# Varying a nanobody against an SCP2 domain-containing protein

A methionine on a helix of the target, an SCP2 domain-containing protein from Saprospirales, offered its flexible, oily side chain to two loops of a 119-residue nanobody. The structures and binding effects described here, however plausible, were all computed rather than measured.

Target sequence: MTTKEVLMNLPKKVSPDAIEGVNTLFHFNLDGDDGENVTVGIKDGVAYSQEGLEGEPTCVVRAKSDNLMKILKGDMNPMMAVLTGKLKISNQGEMLKYAKLFGLM

Starting nanobody, numbered sequentially rather than by an antibody scheme: EVQLVESGGGLVQPGRSLTLSCAASGFTGGFPASGWYRQAPGKQRELVAAINDKEKEYADSVKGRFTISRDNAKNSIYLQMNSLRPEDTALYYCARIAVIDDDRFKIYWGQGTQVTVSS

The predicted pose of the binder on its target:
């Protein structure tokens, strides 16, 4: 399973009760400017994923696909990844909140 | 209030060693990760080494010469720099990630300590 496929499947992993009333939007950029983009969001309590960039993001996440996959699998510490530049997050103050909602923490 | 204070920098000859220290105060909660960075004049700040409770990481340019460590009792991290070279000349910064609350984290930076390696 590719990193893009994992991101596209994230909406299936979220608890409907946990996201009631939530609105958020993440852009994931994989492998730089020439790489792939995925939008993962919650709109009026409904989670979705979409290929490409859609809407105005609450947070932009940039990483190499292999590094993000390691983070998602629990094989790489996300805080070490931030410090070492393997994970770039535009809104560090919101990341933990929404990562928990998608079951990534 | 939170503070990170670096010390141990100085002027040394090539091939010599230095130990940098970074003392943290005012932090609460966990210790997710800390690191050392450096910035030479006219260059971008770059990672030197990072540490958490399970692992250490190093920039390729310092592997085998530098060792990061920590002392939780003193709330400090250290950088042992061996076999110093002129290209190691830089202002060295300590950084720490702190969890502010369940939902947020922030990176804190020290003021830096100068290391100069010259004949």
């Amino acid at each position: 399973m590719t990193t893009k496929e994992v991101l596209m499947n994230l909406p299936k992993k979220v608890s409907p009760d946990a996201i009631e009333g939530v609105n958020t939007l993440f852009h994931f950029n994989l492998d730089g400017d020439d790489g792939e983009n995925v939008t993962v969001g919650i709109k009026d309590g409904v989670a979705y994923s979409q290929e490409g960039l859609e809407g105005e993001p609450t947070c932009v996440v940039r990483a190499k696909s292999d590094n993000l996959m390691k983070i998602l699998k629990g094989d790489m510490n996300p805080m070490m990844a931030v410090l070492t530049g393997k994970l770039k997050i535009s809104n560090q103050g919101e990341m933990l909140k929404y990562a928990k909602l998608f079951g990534l923490m | 209030e939170v503070q990170l204070v670096e010390s141990g920098g100085g002027l040394v000859q090539p091939g010599r060693s230095l130990t940098l220290s970074c003392a943290a105060s005012g932090f609460t909660g966990g210790f997710p990760a800390s690191g050392w960075y450096r910035q030479a004049p006219g260059k971008q700040r770059e990672l030197v080494a990072a540490i958490n409770d399970k692992e250490k990481e190093y920039a390729d340019s310092v592997k085998g010469r530098f060792t990061i460590s920590r002392d939780n009792a003193k709330n400090s991290i250290y950088l042992q720099m061996n076999s110093l070279r002129p290209e190691d000349t830089a202002l060295y910064y300590c950084a720490r990630i702190a969890v502010i609350d369940d939902d947020r984290f922030k990176i804190y930076w020290g003021q830096g300590t100068q290391v100069t390696v010259s004949s």

That methionine, Met79, formed a nonpolar patch with the target's Met80, Val82 and Leu83. The nanobody's three binding loops, CDR1 to CDR3, covered the patch, with framework residues alongside. Each trial made substitutions in the best nanobody so far, the incumbent.

## Trial 1: Tyrosine in place of Ser34

Ser34 in CDR1, which grazed the target's Leu83, became tyrosine. The variant was predicted to bind about as well as the incumbent and was not kept. Tyrosine also only grazed Leu83, suggesting that the ring found little to pack against, while contacts elsewhere were both gained and lost.

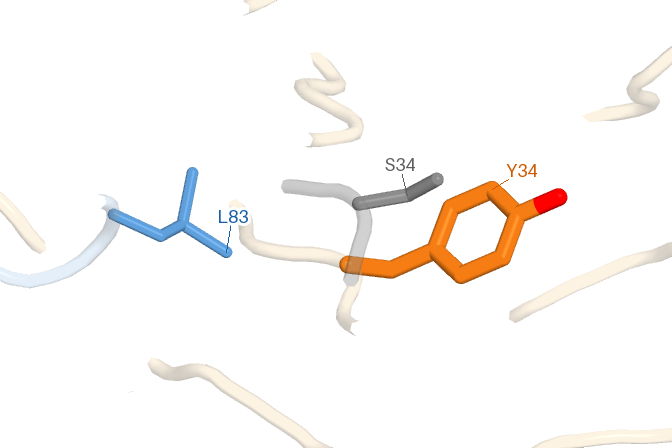
Tyrosine in place of Ser34 beside the target's Leu83, with the old side chain gray, the new one orange and the target blue. The close-ups each come from a single predicted structure, whose polar contacts are dashed; a bond that most other predictions lack is treated as absent in the text.

## Trial 2: Glycine in place of Ser34, threonine in place of Asp103

Ser34 brushed the target's Leu83, and Asp103 in CDR3 rested on its Lys97. Predicted binding after both substitutions showed parity with the incumbent, which stayed. Glycine still brushed Leu83, while threonine lightly touched the target's Gly93, Leu96 and Lys97. Neither original side chain seemed essential.

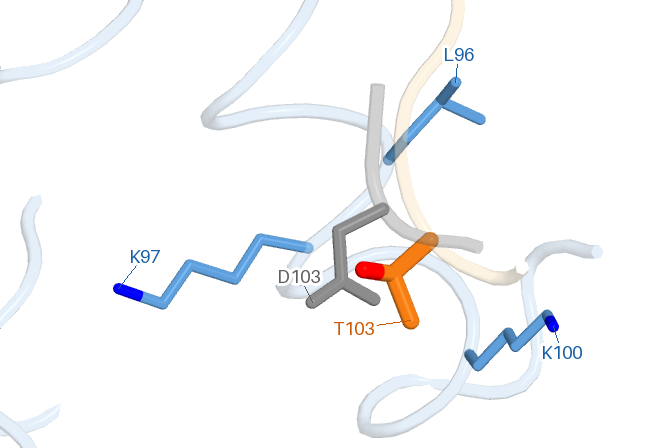
Threonine in place of Asp103, with the target's Leu96, Lys97 and Lys100.

## Trial 3: Aspartate in place of Asn52, glutamate in place of Asp102

Asn52 in CDR2 lay against the target's Met80, and Asp102 in CDR3 made a backbone hydrogen bond to its Lys100. The substitutions made the nanobody a better predicted binder, and it became the incumbent.

Both contacts survived. Asp52 and the binder's Pro32 each gained a hydrogen bond to the target's Asn77, though the binder's Ala33 lost some packing. A carboxylate is a good partner for an asparagine amide, but this trial could not divide the credit.

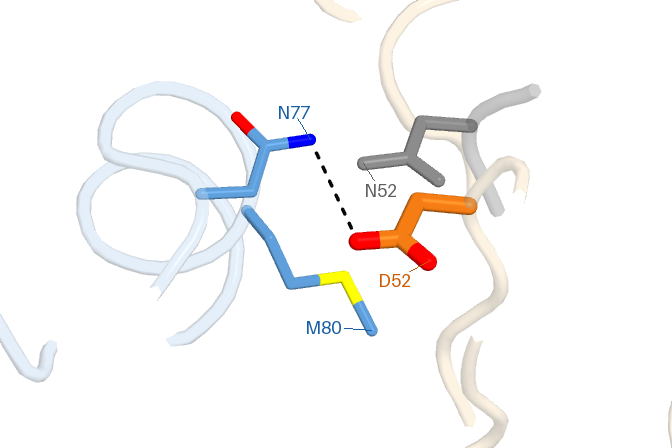
Aspartate in place of Asn52, with the target's Asn77 and Met80.

## Trial 4: Tyrosines in place of Pro32 and Ala50

Pro32 in CDR1 contacted the target's Asn77 and Met79, while Ala50 in CDR2 met its Met80. The double tyrosine variant was expected to bind far more weakly than the incumbent and was dropped. It could not be placed reliably on the target, perhaps because at least one ring was too large for its space.

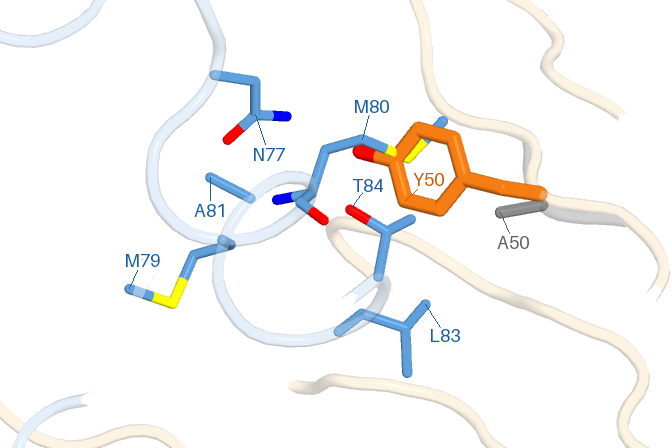
Tyrosine in place of Ala50, laid onto the earlier design's pose, with target residues including Met79, Met80, Leu83 and Thr84.

## Trial 5: Isoleucine in place of Val99, serine in place of Asp101

In CDR3, Val99 just reached the target's Met79, and Asp101 had no lasting contact. With both replaced, the nanobody was predicted to bind better, and it became the incumbent.

Ile99 packed against the target's Met79 and Leu96, Ser101 skimmed Leu96, and the binder's Pro32 lost its hydrogen bond. Isoleucine's extra carbon may have filled a nonpolar gap, although removing a charge could also have helped.

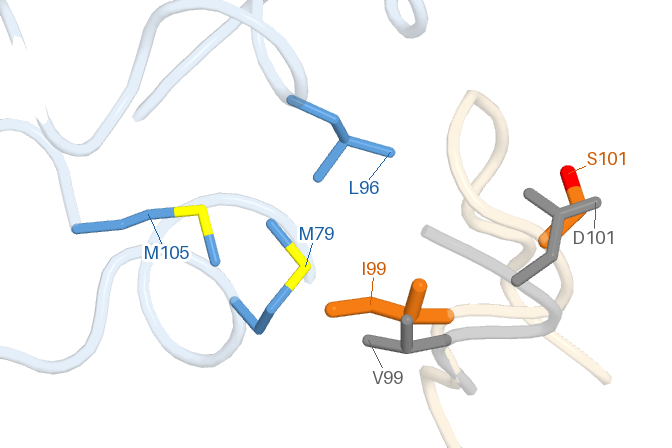
Isoleucine in place of Val99 and serine in place of Asp101, with the target's Met79, Leu96 and Met105.

## Trial 6: Methionine in place of Ile97, histidine in place of Ile107

Both CDR3 isoleucines touched the target's Leu83, and Ile97 also covered its Met79 and Val82. The computed result of replacing them was a large loss of binding, so the incumbent stayed.

Methionine no longer contacted Met79, histidine remained on Leu83, and the binder's Ile99 left the target's Leu96. A flexible chain and a polar ring probably matched this patch less well than two branched hydrocarbons.

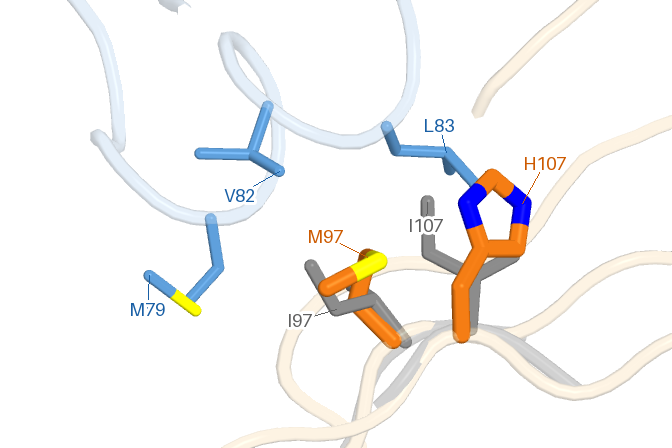
Methionine in place of Ile97 and histidine in place of Ile107, with the target's Met79, Val82 and Leu83.

## Trial 7: Valine in place of Ile99, aspartate in place of Glu102

Ile99 spanned the target's Met79 and Leu96, while Glu102 now only grazed Leu96. Shortening both made a poorer predicted binder than the incumbent, and neither substitution was kept. Valine held Leu96 but lost Met79, and aspartate still grazed Leu96. Reduced packing was a possible cause, but was not isolated.

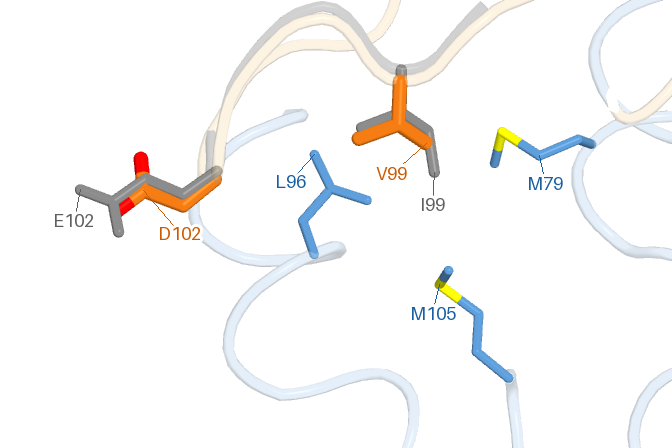
Valine in place of Ile99 and aspartate in place of Glu102, with the target's Met79, Leu96 and Met105.

## Trial 8: Aspartate in place of Glu102

Glu102, in glancing contact with the target's Leu96, was now shortened alone. The variant was expected to bind more weakly than the incumbent, so glutamate stayed.

Aspartate made the same faint contact, and hydrogen bonds to the target's Asn77 reappeared elsewhere, so the contacts did not explain the loss. This substitution alone might have accounted for the previous outcome.

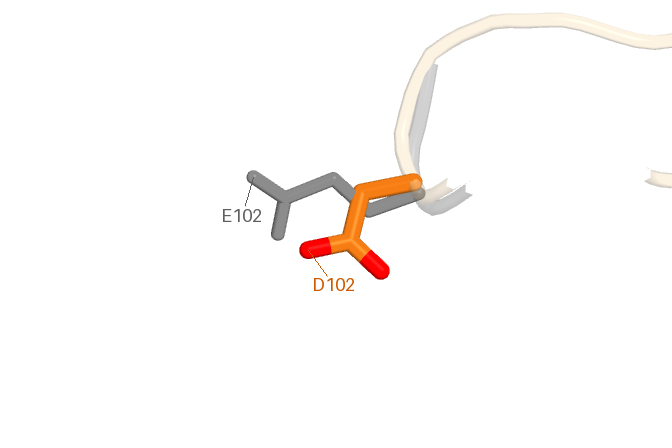
Aspartate in place of Glu102, with no target residue near enough to draw.

## Trial 9: Leucine in place of Ala33, tyrosine in place of Asp103

Ala33 in CDR1 sat against the target's Met80, and Asp103 shared a backbone-to-backbone hydrogen bond with its Gly93. With both enlarged, the nanobody was predicted to bind far worse, and the incumbent remained.

Leucine added packing on the target's Met79 and tyrosine on its Lys97, but the binder's Ile99 lost the target's Leu96. The extra bulk may have made new contacts at the expense of overall fit.

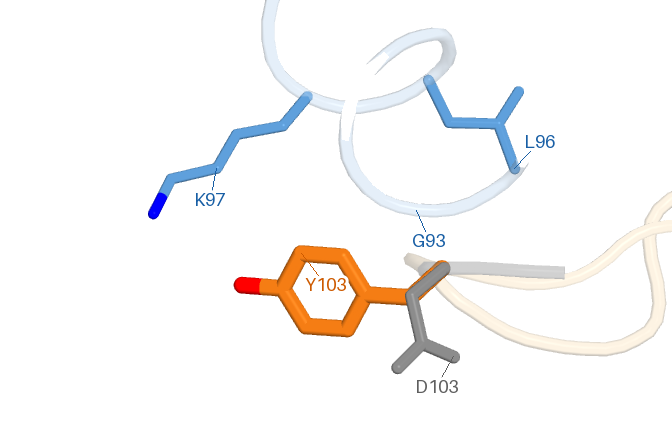
Tyrosine in place of Asp103, with the target's Gly93, Leu96 and Lys97.

## Trial 10: Serine in place of Asp103

Asp103, hydrogen-bonded to the target's Gly93, next became serine. Modelled binding came out level with the incumbent, which was retained. Serine preserved the bond, which joined two backbones and so presumably needed no carboxylate.

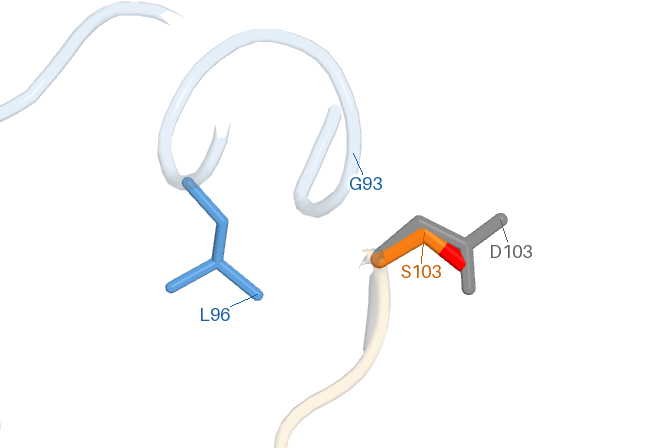
Serine in place of Asp103, with the target's Gly93 and Leu96.

## Trial 11: Serine in place of Pro32

Pro32 had no persistent target contact in the incumbent. Serine there made the nanobody a better predicted binder and was carried forward.

Ser32 packed against the target's Met79 and made a backbone hydrogen bond to its Asn77, to which the binder's Asp52 also bonded again. Proline's ring restricts the backbone, so removing it may have let CDR1 settle against the target.

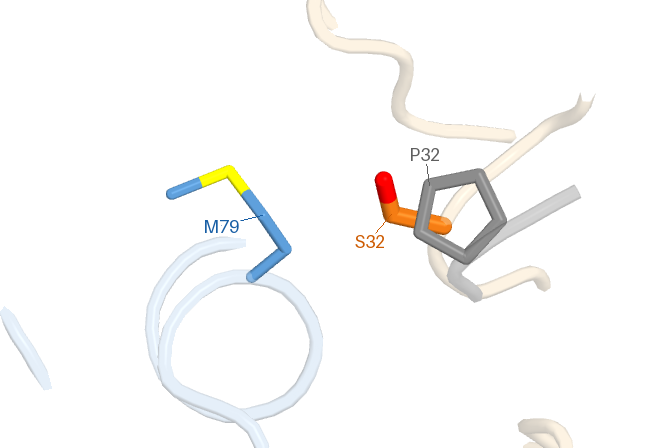
Serine in place of Pro32, with the target's Met79.

## Trial 12: Leucine in place of Ile97, phenylalanine in place of Ile107

Ile97 lay across the target's Met79, Val82 and Leu83, sharing the last with Ile107. The variant was expected to bind far more weakly than the incumbent and was set aside.

Leucine kept all three partners and phenylalanine added Val82, but the binder's Ile99 lost Met79. Both replacements were hydrophobic, which suggested that shape mattered as well as oiliness.

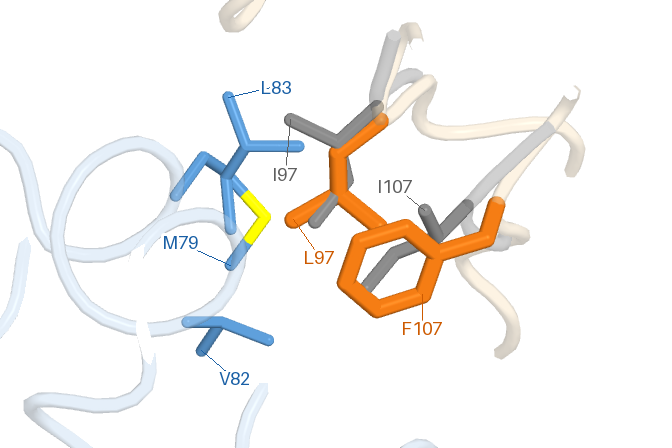
Leucine in place of Ile97 and phenylalanine in place of Ile107, with the target's Met79, Val82 and Leu83.

## Trial 13: Tryptophan in place of Ile97, asparagine in place of Arg104

Ile97 covered the same patch, while Arg104 in CDR3 skimmed the target's Gln92 and Leu96. Relative to the incumbent, this variant was predicted to bind far worse, and it was discarded.

Tryptophan extended to Gln92, asparagine made no stable contact, and the binder's Phe105 lost the target's Val82. The large indole may have crowded Phe105, though losing arginine could have contributed.

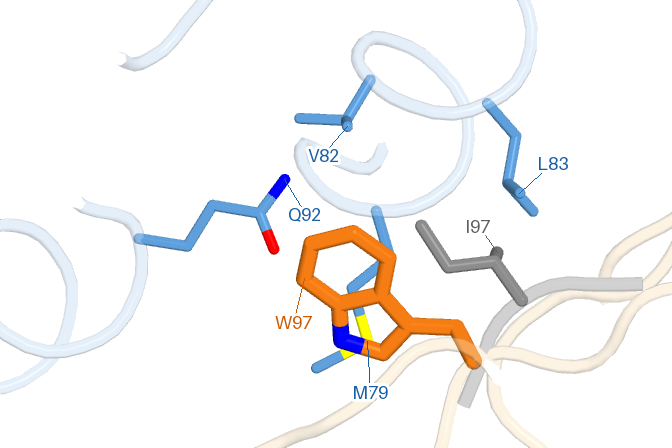
Tryptophan in place of Ile97, with the target's Met79, Val82, Leu83 and Gln92.

## Trial 14: Tyrosine in place of Ser32, leucine in place of Phe105

Ser32 touched the target's Asn77 and Met79, and Phe105 in CDR3 nestled among its Met79, Val82, Gln92 and Leu96. Predicted binding showed a loss relative to the incumbent, which stayed.

Tyrosine kept serine's contacts, whereas leucine missed Val82, hinting that it underfilled the site. Because Tyr32 was accommodated here, Tyr50 became the likelier obstacle in trial 4.

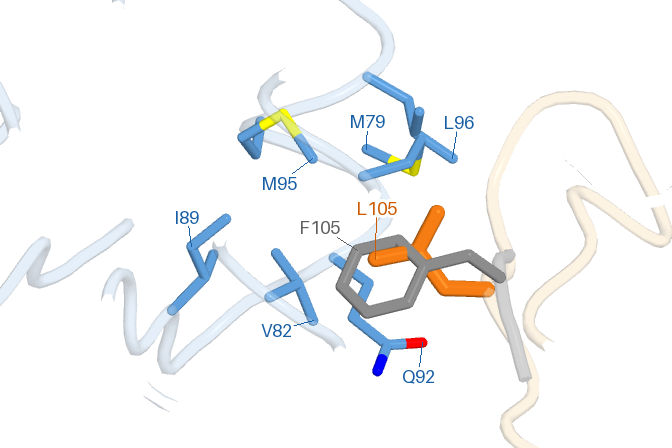
Leucine in place of Phe105, with target residues including Met79, Val82, Gln92 and Leu96.

## Trial 15: Alanine in place of Ile51

Ile51 in CDR2 scarcely reached the target's Met80. Alanine there made an equivalent predicted binder, leaving the incumbent unchanged. Its contact was equally faint, so this side chain probably contributed little to the interface.

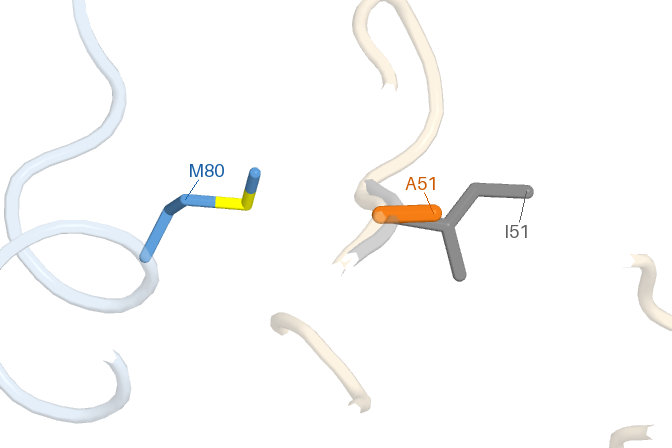
Alanine in place of Ile51, with the target's Met80.

## Trial 16: Asparagine in place of Asp52

Asp52 hydrogen-bonded to the target's Asn77 and leaned on its Met80. The asparagine variant was expected to bind about as tightly as the incumbent and was not adopted.

Asparagine kept Met80, which the binder's Glu55 now also touched, but both hydrogen bonds to Asn77 disappeared. Those bonds therefore seemed dispensable. Together with trial 8, this pointed to Glu102 as the likelier source of the gain in trial 3.

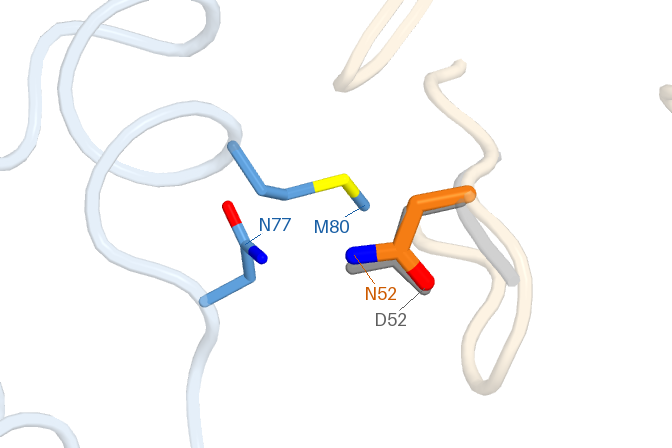
Asparagine in place of Asp52, with the target's Asn77 and Met80.

## Trial 17: Histidine in place of Asp52, tryptophan in place of Ala95

Asp52 contacted the target's Asn77 and Met80, while Ala95 at the base of CDR3 grazed its Leu83. With both replaced, the nanobody was predicted to bind far worse than the incumbent, which was kept. No trustworthy bound arrangement emerged. Either ring might have obstructed the interface or disturbed the nanobody's own packing.

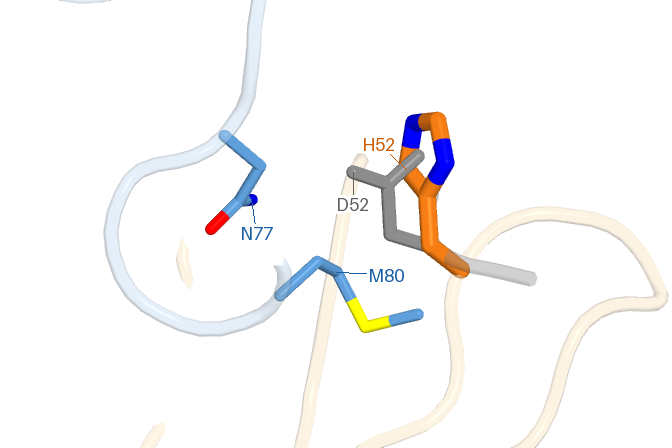
Histidine in place of Asp52, with the target's Asn77 and Met80.

## Trial 18: Aspartate in place of Phe105

Phe105 packed against the target's Met79, Val82, Gln92 and Leu96, with a backbone hydrogen bond to Gln92. For the aspartate variant, the computed result was a large loss of binding, and the incumbent stood. Of those contacts, only Leu96 remained. A short, charged side chain presumably could neither fill this largely nonpolar space nor repay the cost of shedding its water.

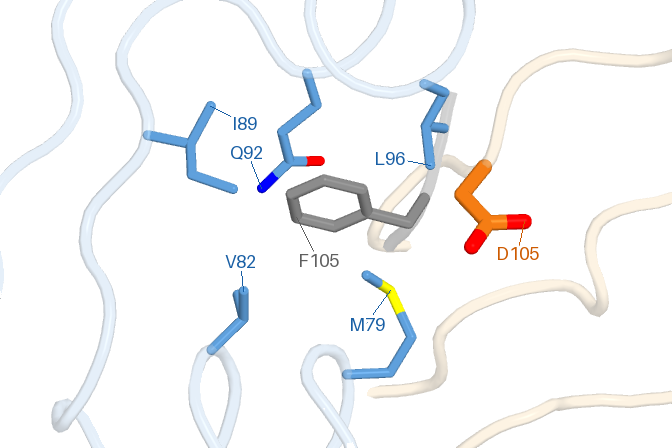
Aspartate in place of Phe105, with the target's Met79, Val82, Ile89, Gln92 and Leu96.

## The final design and what the target wanted

The best design came from trial 11. It carried Ser32, Asp52, Ile99, Ser101 and Glu102, and was predicted to bind far better than the start.

Final sequence: EVQLVESGGGLVQPGRSLTLSCAASGFTGGFSASGWYRQAPGKQRELVAAIDDKEKEYADSVKGRFTISRDNAKNSIYLQMNSLRPEDTALYYCARIAIISEDRFKIYWGQGTQVTVSS

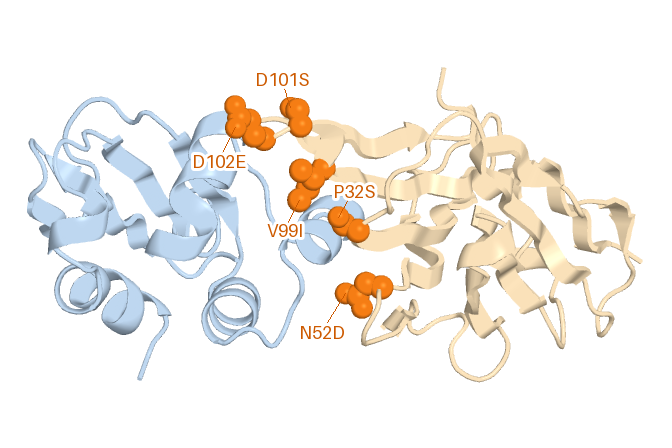
The final complex, with the target pale blue, the binder pale orange and side chains that differ from the start as orange spheres.

The predictions favored a closely fitted hydrophobic CDR3 over the target's Met79, Val82, Leu83 and Leu96. The clearest case was the binder's aromatic Phe105. Isoleucines at 97, 99 and 107 completed that surface, although each was tested only in paired substitutions. Around them, the binder's Tyr37 hydrogen-bonded to the target's Leu83 backbone, Leu47 met the target's Thr84, and Glu57 formed a salt bridge with the target's Lys86. Those three binder residues were never varied.

Elsewhere in the binder, the predictions favored serine over proline at 32 and glutamate over aspartate at 102. They accepted aspartate or asparagine at 52, small polar residues at 103, and the replacements tried at 34 and 51. They argued against a negative charge at 105 and, on the evidence of paired substitutions, against reshaping Ile97 and Ile107 or putting bulky residues in place of the alanines at 33, 50 and 95.